# Redesigning a nanobody against LiuR

The nanobody covers a mostly helical surface of LiuR, a predicted MerR-family transcriptional regulator from Geomicrobium. Hydrophobic side chains in this patch lie among charged ones, many of them basic, and a loop and the N-terminus complete the site.

Target sequence: MAWTITELAQQFDVTTRTIRFYEEKGLIHPDRTDAGQRTYSKREFVRLRLILRGKRYGFSLSEIAEMIELFDVDRTEQKQLETTITYGRKKVAELNETIESFIALRDEMEEMLVTFEDKLQRINKLE

Starting nanobody: DVQLVESGGGLVQPGGSLRLSCAASESIFIMSYDAWYRQGPGEQRELVAVIYYFGDTDYADSVKGRFTISRDNAKNMVYLLMSNLRPEDTAVYYCNRDDEEPWGQGTQVTVSS

Modelled complex:
């Protein structure tokens, strides 16, 4: 099975511009028909899925490219698991720091909103 | 190398159903996909269905709406549920990982009235 750029974009709910952007970055390597139209193999389907999954988890495109390259060089399950665990643990640590900062921000906003609600109630009671 | 063993083939009447099984010796990994192929008498092997690591699927036009590929990760099993079978579905069915060697012996499906 091979996809056109439009079929691939529809399958992943992205734009064709997005797929061309990943091609320009060297992450996706389409073939061409005799008429010059881009076609995408099962291998390219996998690469696009991994790119989108990695971006969802907050990995940079360079981190995603590094992981994909390591997966392509050594296709053993052990090596792919080791690589995935290494990058994943680093990302989880980064996410934990971000979670702590968002908790602090949320608490600040809650305190400020309570203050403003109290002030508004006092204004309404004077009138 | 991963070992893939097909089973579940048999003789069915037109309109019948059959579920093929593929036992894999290793878990699927993130860059991989498993697929069912078939080869009819005097024909070349053709792709029937594919399932990717993250669960995406795709089908040959000739089987869309009639066949369903699925996977049980806990058992390292890939399935092909074939419904509304037609004589032209008669073939040896193979499962394969990543379009690479080795190929199994396949399982025969025969649809005849």
């Amino acid at each position: 099975m091979a996809w056109t750029i439009t079929e691939l974009a529809q399958q992943f709910d992205v734009t064709t511009r997005t797929i061309r952007f990943y091609e320009e970055k060297g992450l996706i390597h389409p073939d061409r028909t005799d008429a010059g139209q881009r076609t995408y193999s099962k291998r390219e389907f996998v690469r696009l899925r991994l790119i989108l999954r990695g971006k969802r988890y907050g990995f940079s495109l360079s981190e995603i490219a590094e992981m994909i390259e390591l997966f392509d060089v050594d296709r053993t399950e052990q090596k792919q698991l080791e690589t995935t665990i290494t990058y994943g643990r680093k990302k989880v640590a980064e996410l934990n720091e971000t979670i702590e900062s968002f908790i602090a921000l949320r608490d600040e906003m809650e305190e400020m909103l309570v203050t403003f609600e109290d002030k508004l109630q006092r204004i309404n009671k004077l009138e | 190398d991963v070992q893939l063993v097909e089973s579940g083939g048999g003789l069915v009447q037109p309109g019948g159903s059959l579920r093929l099984s593929c036992a894999a010796s290793e878990s699927i990994f993130i860059m991989s996909y498993d697929a069912w192929y078939r080869q009819g008498p005097g024909e070349q092997r053709e792709l029937v269905a594919v399932i990717y690591y993250f669960g995406d699927t795709d089908y040959a036009d000739s089987v869309k709406g009639r066949f369903t590929i699925s996977r049980d990760n806990a058992k390292n099993m890939v399935y092909l549920l074939m419904s509304n079978l037609r004589p032209e579905d008669t073939a040896v069915y193979y499962c394969n990982r990543d379009d690479e060697e080795p190929w199994g012996q396949g399982t025969q499906v025969t649809v005849s009235s």

Every structure and binding outcome here comes from computation, and nothing has been measured. Residues are numbered sequentially along each chain, rather than by an antibody scheme.

In the starting model, the binder's CDR1 lays Phe29, Ile30 and Met31 across target Val46, Leu50, Phe71, Arg75 and Gln80. CDR2 covers the target helix from Lys42 to Arg53 and reaches Met1 and Trp3, while the acidic CDR3 pairs with target Lys42 and Arg75. Each round makes substitutions in the current lead, the best design so far, beginning with this one.

Round 1. With M31G and Y52D, the binder is predicted to bind the target much as before. Glycine in CDR1 gives up the methionine's packing against target Val46, Leu50 and Phe71. In CDR2, aspartate trades the tyrosine's contacts with target Lys42, Phe45 and Val46 for a salt bridge to Arg49. The pose shifts, bringing binder Tyr33 against target Arg43 and Val46, so new contacts may offset the lost ones. The starting design remains the current lead.

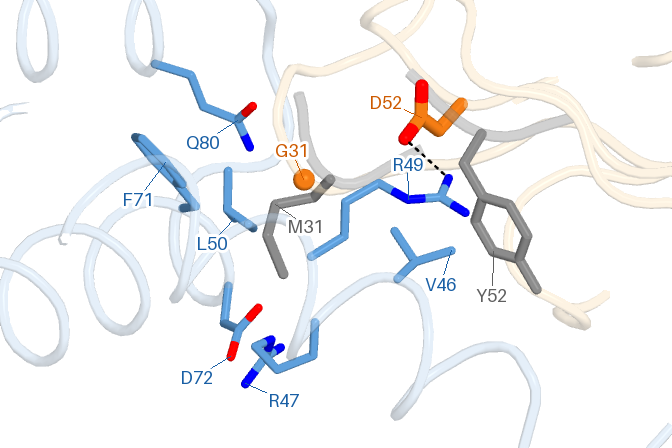
M31G and Y52D, with old side chains in gray, new ones in orange and target residues, including Val46, Arg49 and Phe71, in blue. Dashes in these pictures mark polar contacts in a single prediction; the discussion ignores those that don't recur across predictions.

Round 2. The computed verdict on I30F and D58N is reduced binding. In the current lead, Ile30 rests against target Leu50, Phe71 and Gln80, while binder Asp58 touches target Met1 and hydrogen-bonds to Trp3. The pair adds bulk at one site and removes a charge at the other, but the variant cannot be placed reliably, so neither change can be singled out.

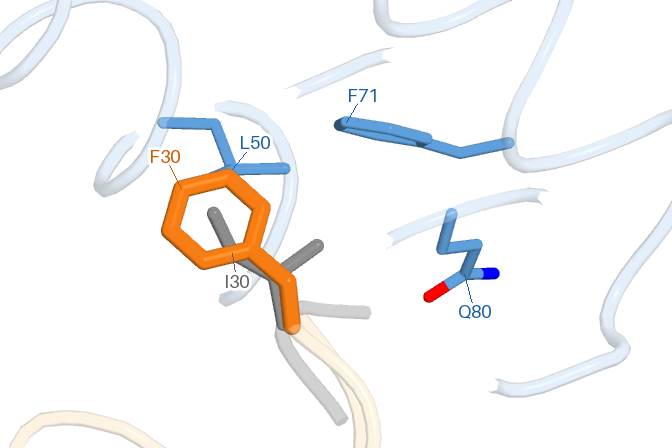
I30F laid onto the earlier pose, beside target Leu50, Phe71 and Gln80.

Round 3. Y59K with D99E is predicted to be detrimental to binding, relative to the current lead. Binder Tyr59 only grazes target Met1, whereas Asp99 in CDR3 forms a salt bridge with target Lys42. Glutamate keeps that charge but carries it farther out, and a new lysine may be unwelcome near a basic surface. Both ideas are conjecture without a dependable model of the complex.

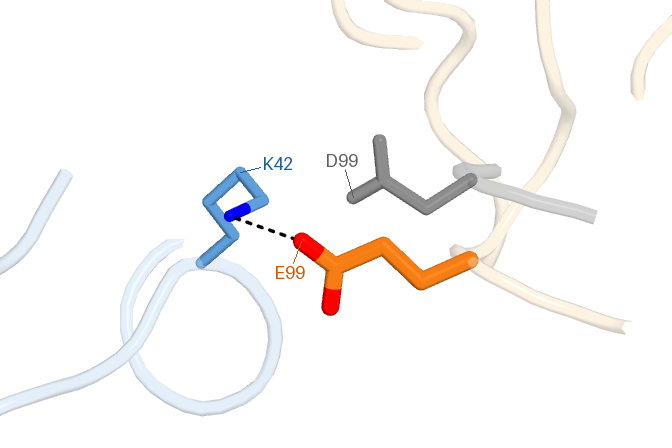
D99E beside target Lys42.

Round 4. With Y33R and D98E, the binder is expected to bind far less avidly. Binder Tyr33 lies against target Lys42, so arginine would put one positive charge beside another. The second substitution lengthens binder Asp98, a salt-bridge partner of target Arg75. Repulsion is a plausible cause, although the variant's pose is uncertain.

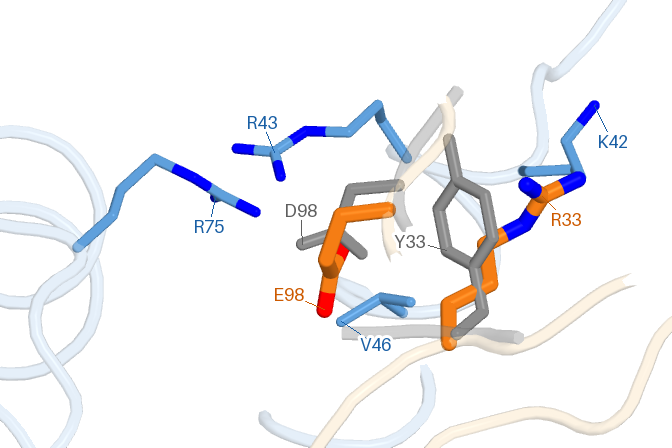
Y33R and D98E overlaid on the earlier pose, with target Lys42, Arg43, Val46 and Arg75.

Round 5. For S27R and F54E, the modelled verdict is reduced binding. Binder Ser27 touches target Glu77, and Phe54 in CDR2 lies across target Arg49, Leu50 and Arg53. Both new charges look complementary on paper, yet no convincing pose emerges. An aromatic ring can cover leucine and the long stems of arginines, and glutamate may be a poor replacement for that packing.

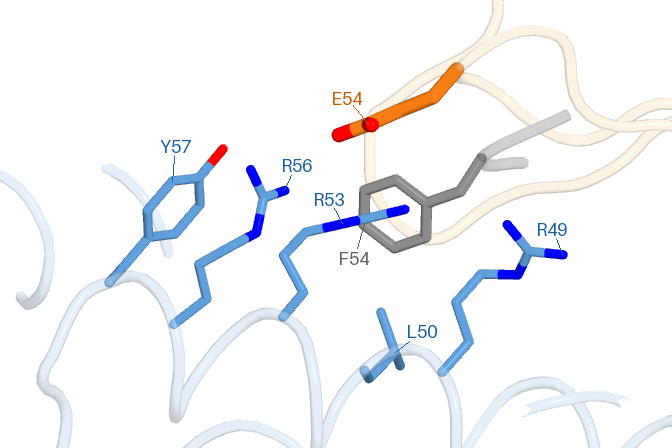
F54E among target Arg49, Leu50 and Arg53.

Round 6. F29T with M31G is likely to harm binding, according to the prediction. The current lead uses Phe29 to contact target Arg75 and Gln80, and its Met31 reaches target Val46, Leu50 and Phe71. Shrinking both may remove too much CDR1 surface, though the new contacts cannot be assigned. Glycine is tolerated in round 1, which suggests that the accompanying substitution matters.

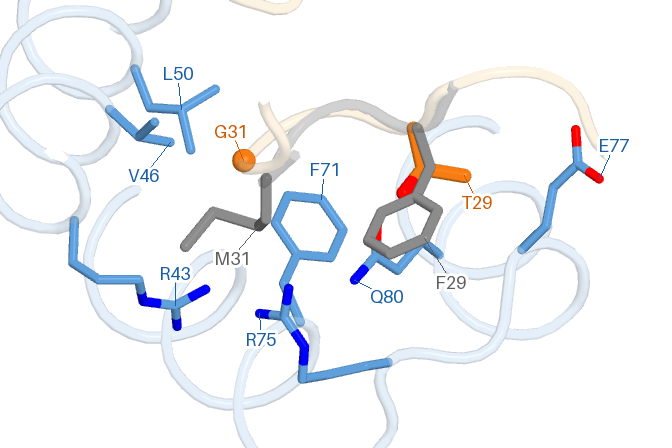
F29T and M31G on the earlier pose, near target Val46, Phe71, Arg75 and Gln80.

Round 7. With S27G and D98P, the modelled binder may well bind less avidly. Glycine removes the side chain that meets target Glu77, and proline removes a carboxylate paired with target Arg75. These residues also affect the backbone, one loosening it and the other restricting it. With no reliable pose, lost contacts cannot be told apart from altered loop shapes.

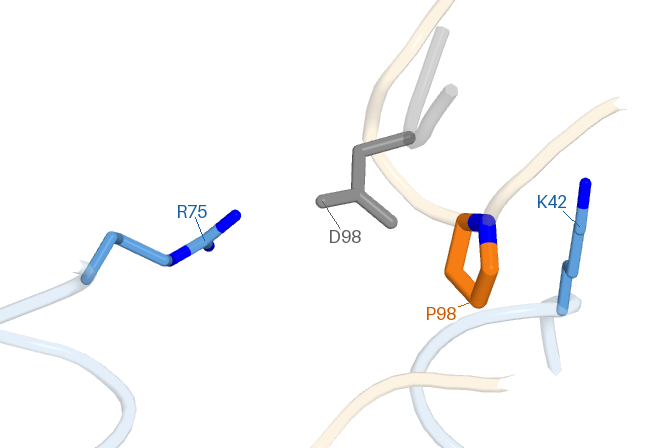
D98P with target Lys42 and Arg75.

Round 8. The predicted verdict on D56G and Y59F is weaker binding. Binder Asp56 both leans on target Phe45 and forms a salt bridge with Arg49, and glycine has no side chain for either job. Binder Tyr59, at the fringe, loses only a hydroxyl. The aspartate therefore seems the likelier loss, but the variant's placement is too uncertain to confirm it.

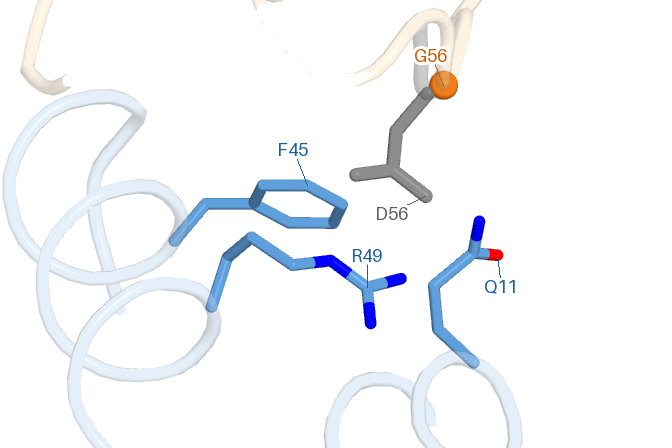
D56G superimposed on the earlier pose, near target Gln11, Phe45 and Arg49.

Round 9. I30F with Y33E is predicted to be strongly detrimental to binding. The pair enlarges the binder residue facing target Leu50, Phe71 and Gln80 and replaces the ring beside target Lys42 with an acid. No trustworthy pose results. Both charges have now fared badly at binder position 33, hinting that ring packing matters more than charge there, although neither is tested alone.

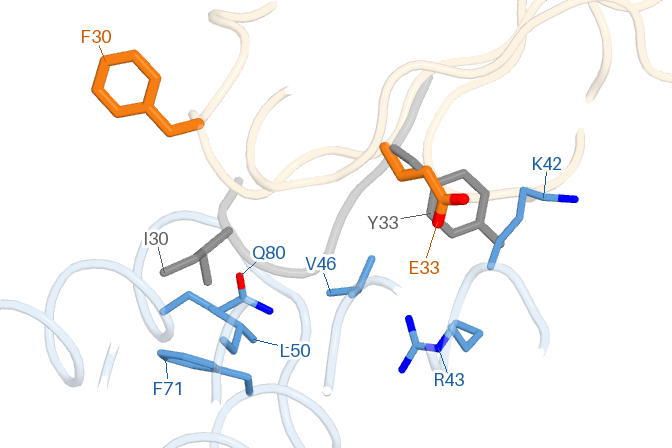
I30F and Y33E on the earlier pose, with target Lys42, Leu50, Phe71 and Gln80.

Round 10. With F29N and I30F, the binder is predicted to bind far more avidly. Where binder Phe29 offers only packing, Asn29 hydrogen-bonds to target Gln80 and the backbone of Arg75 while also touching Glu77. Binder Phe30 keeps the isoleucine's contacts with target Phe71 and Gln80, exchanges Leu50 for Leu81, and hydrogen-bonds to Gln80 through its own backbone. Binder Tyr53 gains a hydrogen bond to target Glu77, though some packing on target Val46 and Arg49 is lost. Since I30F also appears in two unfavorable pairs, the gain may depend on the asparagine or on the two residues fitting together. This variant becomes the current lead.

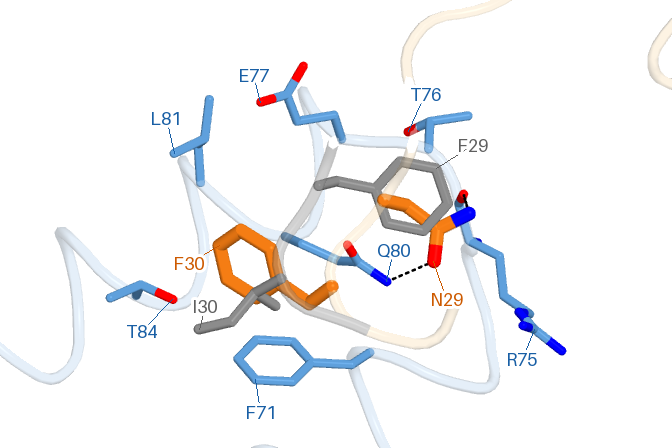
F29N and I30F against target Phe71, Arg75, Glu77, Gln80 and Leu81.

Round 11. The computed verdict on Y52R and Y59D is greatly reduced binding. Binder Tyr52 sits against target Lys42, Phe45 and Val46, while binder Tyr59 hardly reaches target Met1. Arginine could be repelled by this basic helix, which would fit the tolerance of aspartate at the same position in round 1. The variant offers no dependable structure to check this against.

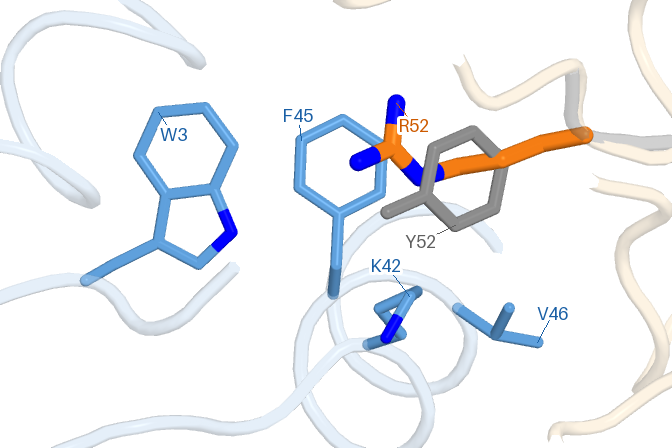
Y52R laid onto the earlier pose, with target Trp3, Lys42, Phe45 and Val46.

Round 12. I28L with D58Q is predicted to benefit binding, relative to the current lead. Binder residue 28 only brushes target Glu77 before and after. Binder Gln58 keeps the aspartate's packing against target Trp3 but not Met1. Elsewhere, binder Phe54 regains contact with target Arg49, and binder Asp98 loses its salt bridge to target Arg75. These mixed changes do not clearly explain the gain. Both substitutions are carried forward into the current lead.

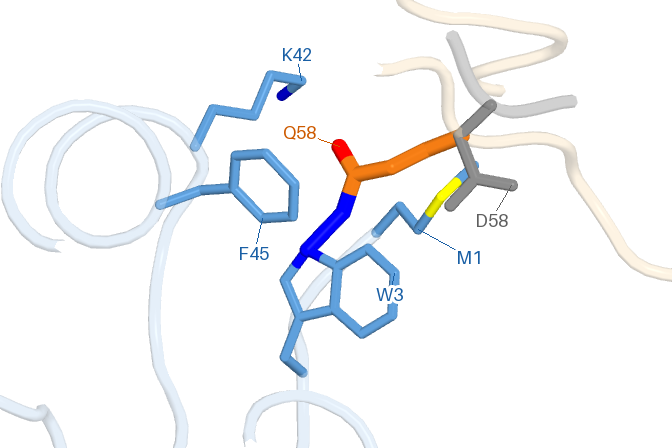
D58Q near target Met1, Trp3, Lys42 and Phe45.

Round 13. With N29G and M31L, the binder is expected to bind much less avidly. Glycine removes the amide that hydrogen-bonds to target Arg75 and Gln80. Leucine puts a branched side chain in place of binder Met31, which now spans target Val46, Phe71, Asp72 and Arg75. The pose is unresolved, but losing the amide is the more drastic chemical change.

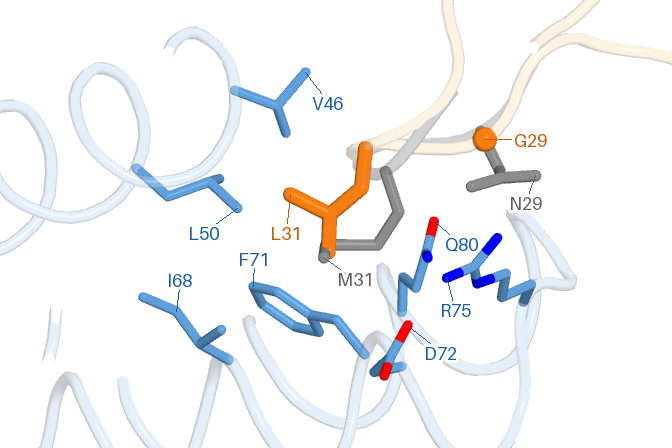
N29G and M31L overlaid on the earlier pose, near target Phe71, Asp72, Arg75 and Gln80.

Round 14. The modelled verdict on M31L and Y52D is essentially unchanged binding. Binder Leu31 retains target Phe71 and Asp72 but lets go of Val46 and Arg75. Binder Asp52 loses the ring's contact with target Phe45 and forms a salt bridge with Lys42. That lysine also gains hydrogen bonds to binder Gln58 and the Asp56 backbone, while parting from binder Asp99 and Leu47, an apparently even trade. The current lead stays, and the tolerance of leucine points to N29G as the likelier problem in round 13.

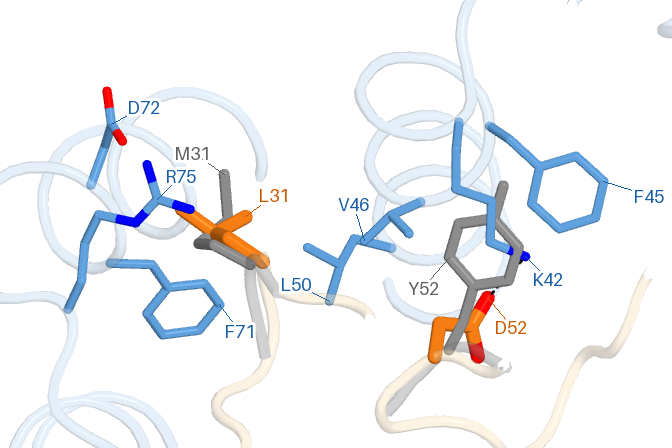
M31L and Y52D with target Lys42, Val46, Phe71 and Asp72.

Round 15. N29G with Y53H is computed to be highly detrimental to binding. Binder Asn29 and Tyr53 hydrogen-bond to one short stretch of the target, the first at Arg75 and Gln80 and the second at Glu77. Removing the amide and shortening the aromatic side chain may undo both attachments, though the variant cannot be positioned with confidence.

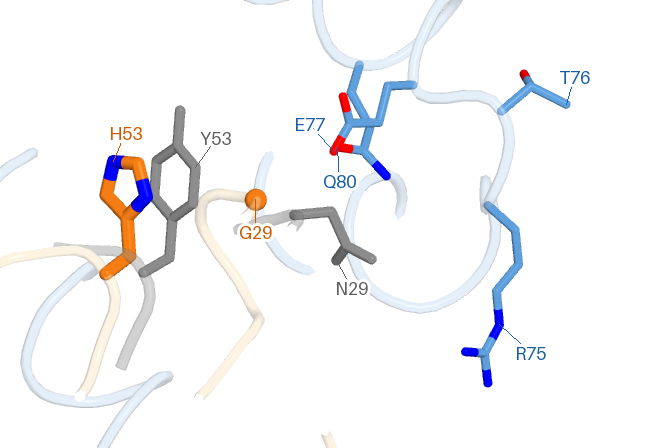
N29G and Y53H beside target Arg75, Thr76, Glu77 and Gln80.

Round 16. With Y52D and Y53H, the prediction is that the binder binds less avidly. Binder Asp52 gives up target Phe45 and forms salt bridges with Lys42 and Arg49, as binder Asp99 loses its own. Binder His53 still touches target Glu77 but lacks the tyrosine's hydrogen bond. Because Y52D is tolerated in other pairs, that missing bond is a reasonable suspect.

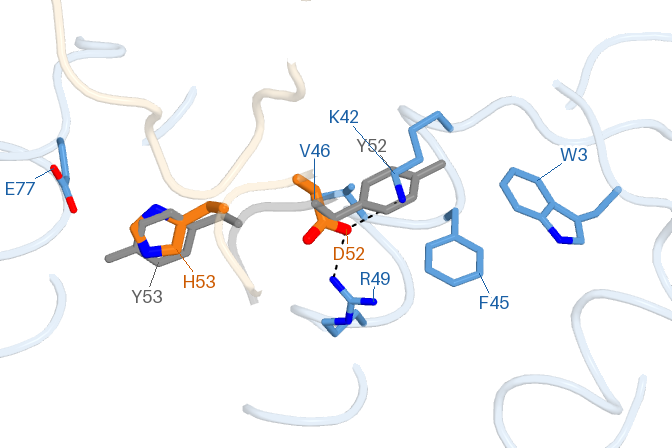
Y52D and Y53H with target Lys42, Val46, Arg49 and Glu77.

Round 17. For Y33W and Y52D, the predicted verdict is little change in binding. Binder Trp33 preserves the tyrosine's contact with target Lys42 and extends to Arg43. Target Lys42 again switches its salt bridge from binder Asp99 to Asp52. Unlike the charged residues tried at position 33, another aromatic ring seems acceptable, but the pair does not displace the current lead.

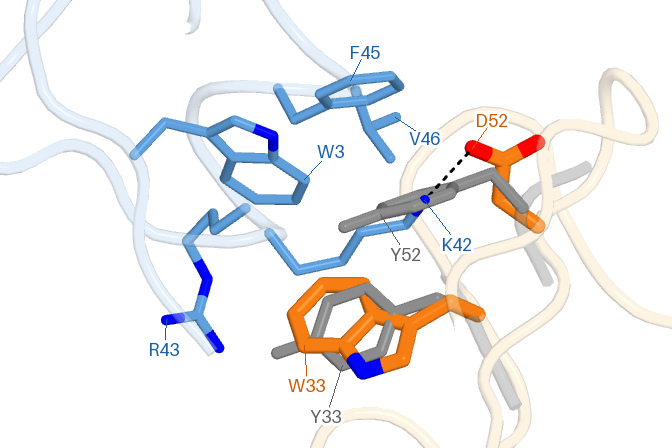
Y33W and Y52D around target Lys42, Arg43, Phe45 and Val46.

Round 18. N29Q with Y53H is expected to be very damaging to binding. Glutamine keeps the amide that binder Asn29 presents to target Arg75 and Gln80, but adds a methylene, while histidine again removes the hydroxyl facing target Glu77. There is no reliable pose. The loss is larger than in round 16, which also includes Y53H, suggesting that the amide's exact reach matters.

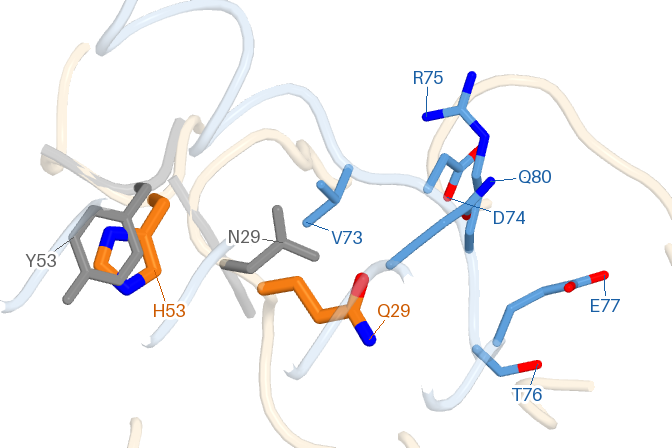
N29Q and Y53H near target Arg75, Glu77 and Gln80.

Round 19. With N29T and D99T, the binder is predicted to bind far less avidly. Threonine is polar but short and branched, so it may miss the asparagine's hydrogen bonds to target Arg75 and Gln80. In CDR3, it removes the charge paired with target Lys42. The new contacts are uncertain, and either substitution could contribute.

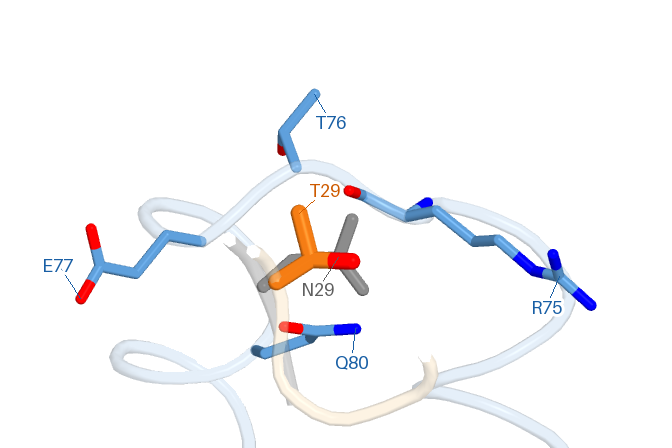
N29T on the earlier pose, beside target Arg75, Thr76, Glu77 and Gln80.

The best design overall comes from round 12 and carries I28L, F29N, I30F and D58Q. It is predicted to bind far better than the starting nanobody, with moderate confidence in the modelled interface.

Final nanobody: DVQLVESGGGLVQPGGSLRLSCAASESLNFMSYDAWYRQGPGEQRELVAVIYYFGDTQYADSVKGRFTISRDNAKNMVYLLMSNLRPEDTAVYYCNRDDEEPWGQGTQVTVSS

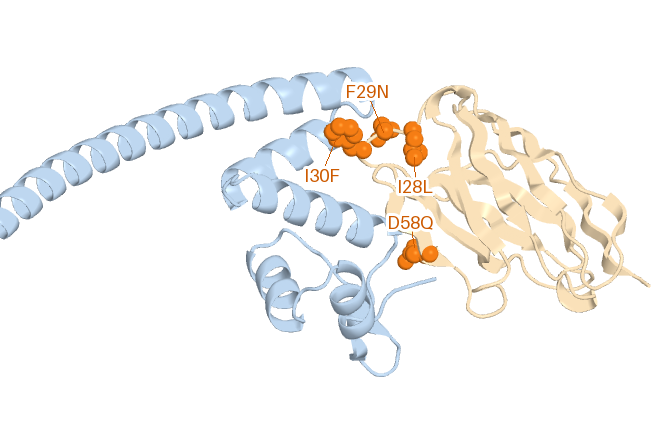
The final complex, with the target in pale blue, the binder in pale orange and the side chains that differ from the start as orange spheres.

Against this target, the predictions favor a binder that hydrogen-bonds to the stretch from Arg75 to Gln80 and packs against the hydrophobic residues beside it. In CDR1, that means Asn29 together with Phe30, whose ring meets target Phe71 and Leu81. Binder Tyr53 and Ser27 add hydroxyl groups suited to target Glu77. Along the basic helix, the favored design keeps aromatic rings at binder positions 33 and 54, binder Asp56 against target Arg49, and an acid within reach of target Lys42. Binder Leu28 and Gln58 are favored as a pair, for reasons the contacts leave unclear.

The models allow some freedom in the binder, accepting leucine or glycine at 31 or tryptophan at 33 when each accompanies aspartate at 52. They disfavor pairs that replace Asn29 or Tyr53, put a charge at 33 or 54, place arginine at 52, or alter the acids at 56, 98 or 99. Because every substitution is tested with a partner, these preferences are inferences, and they suggest that complementary charge alone is no substitute for close packing and well-placed hydrogen bonds.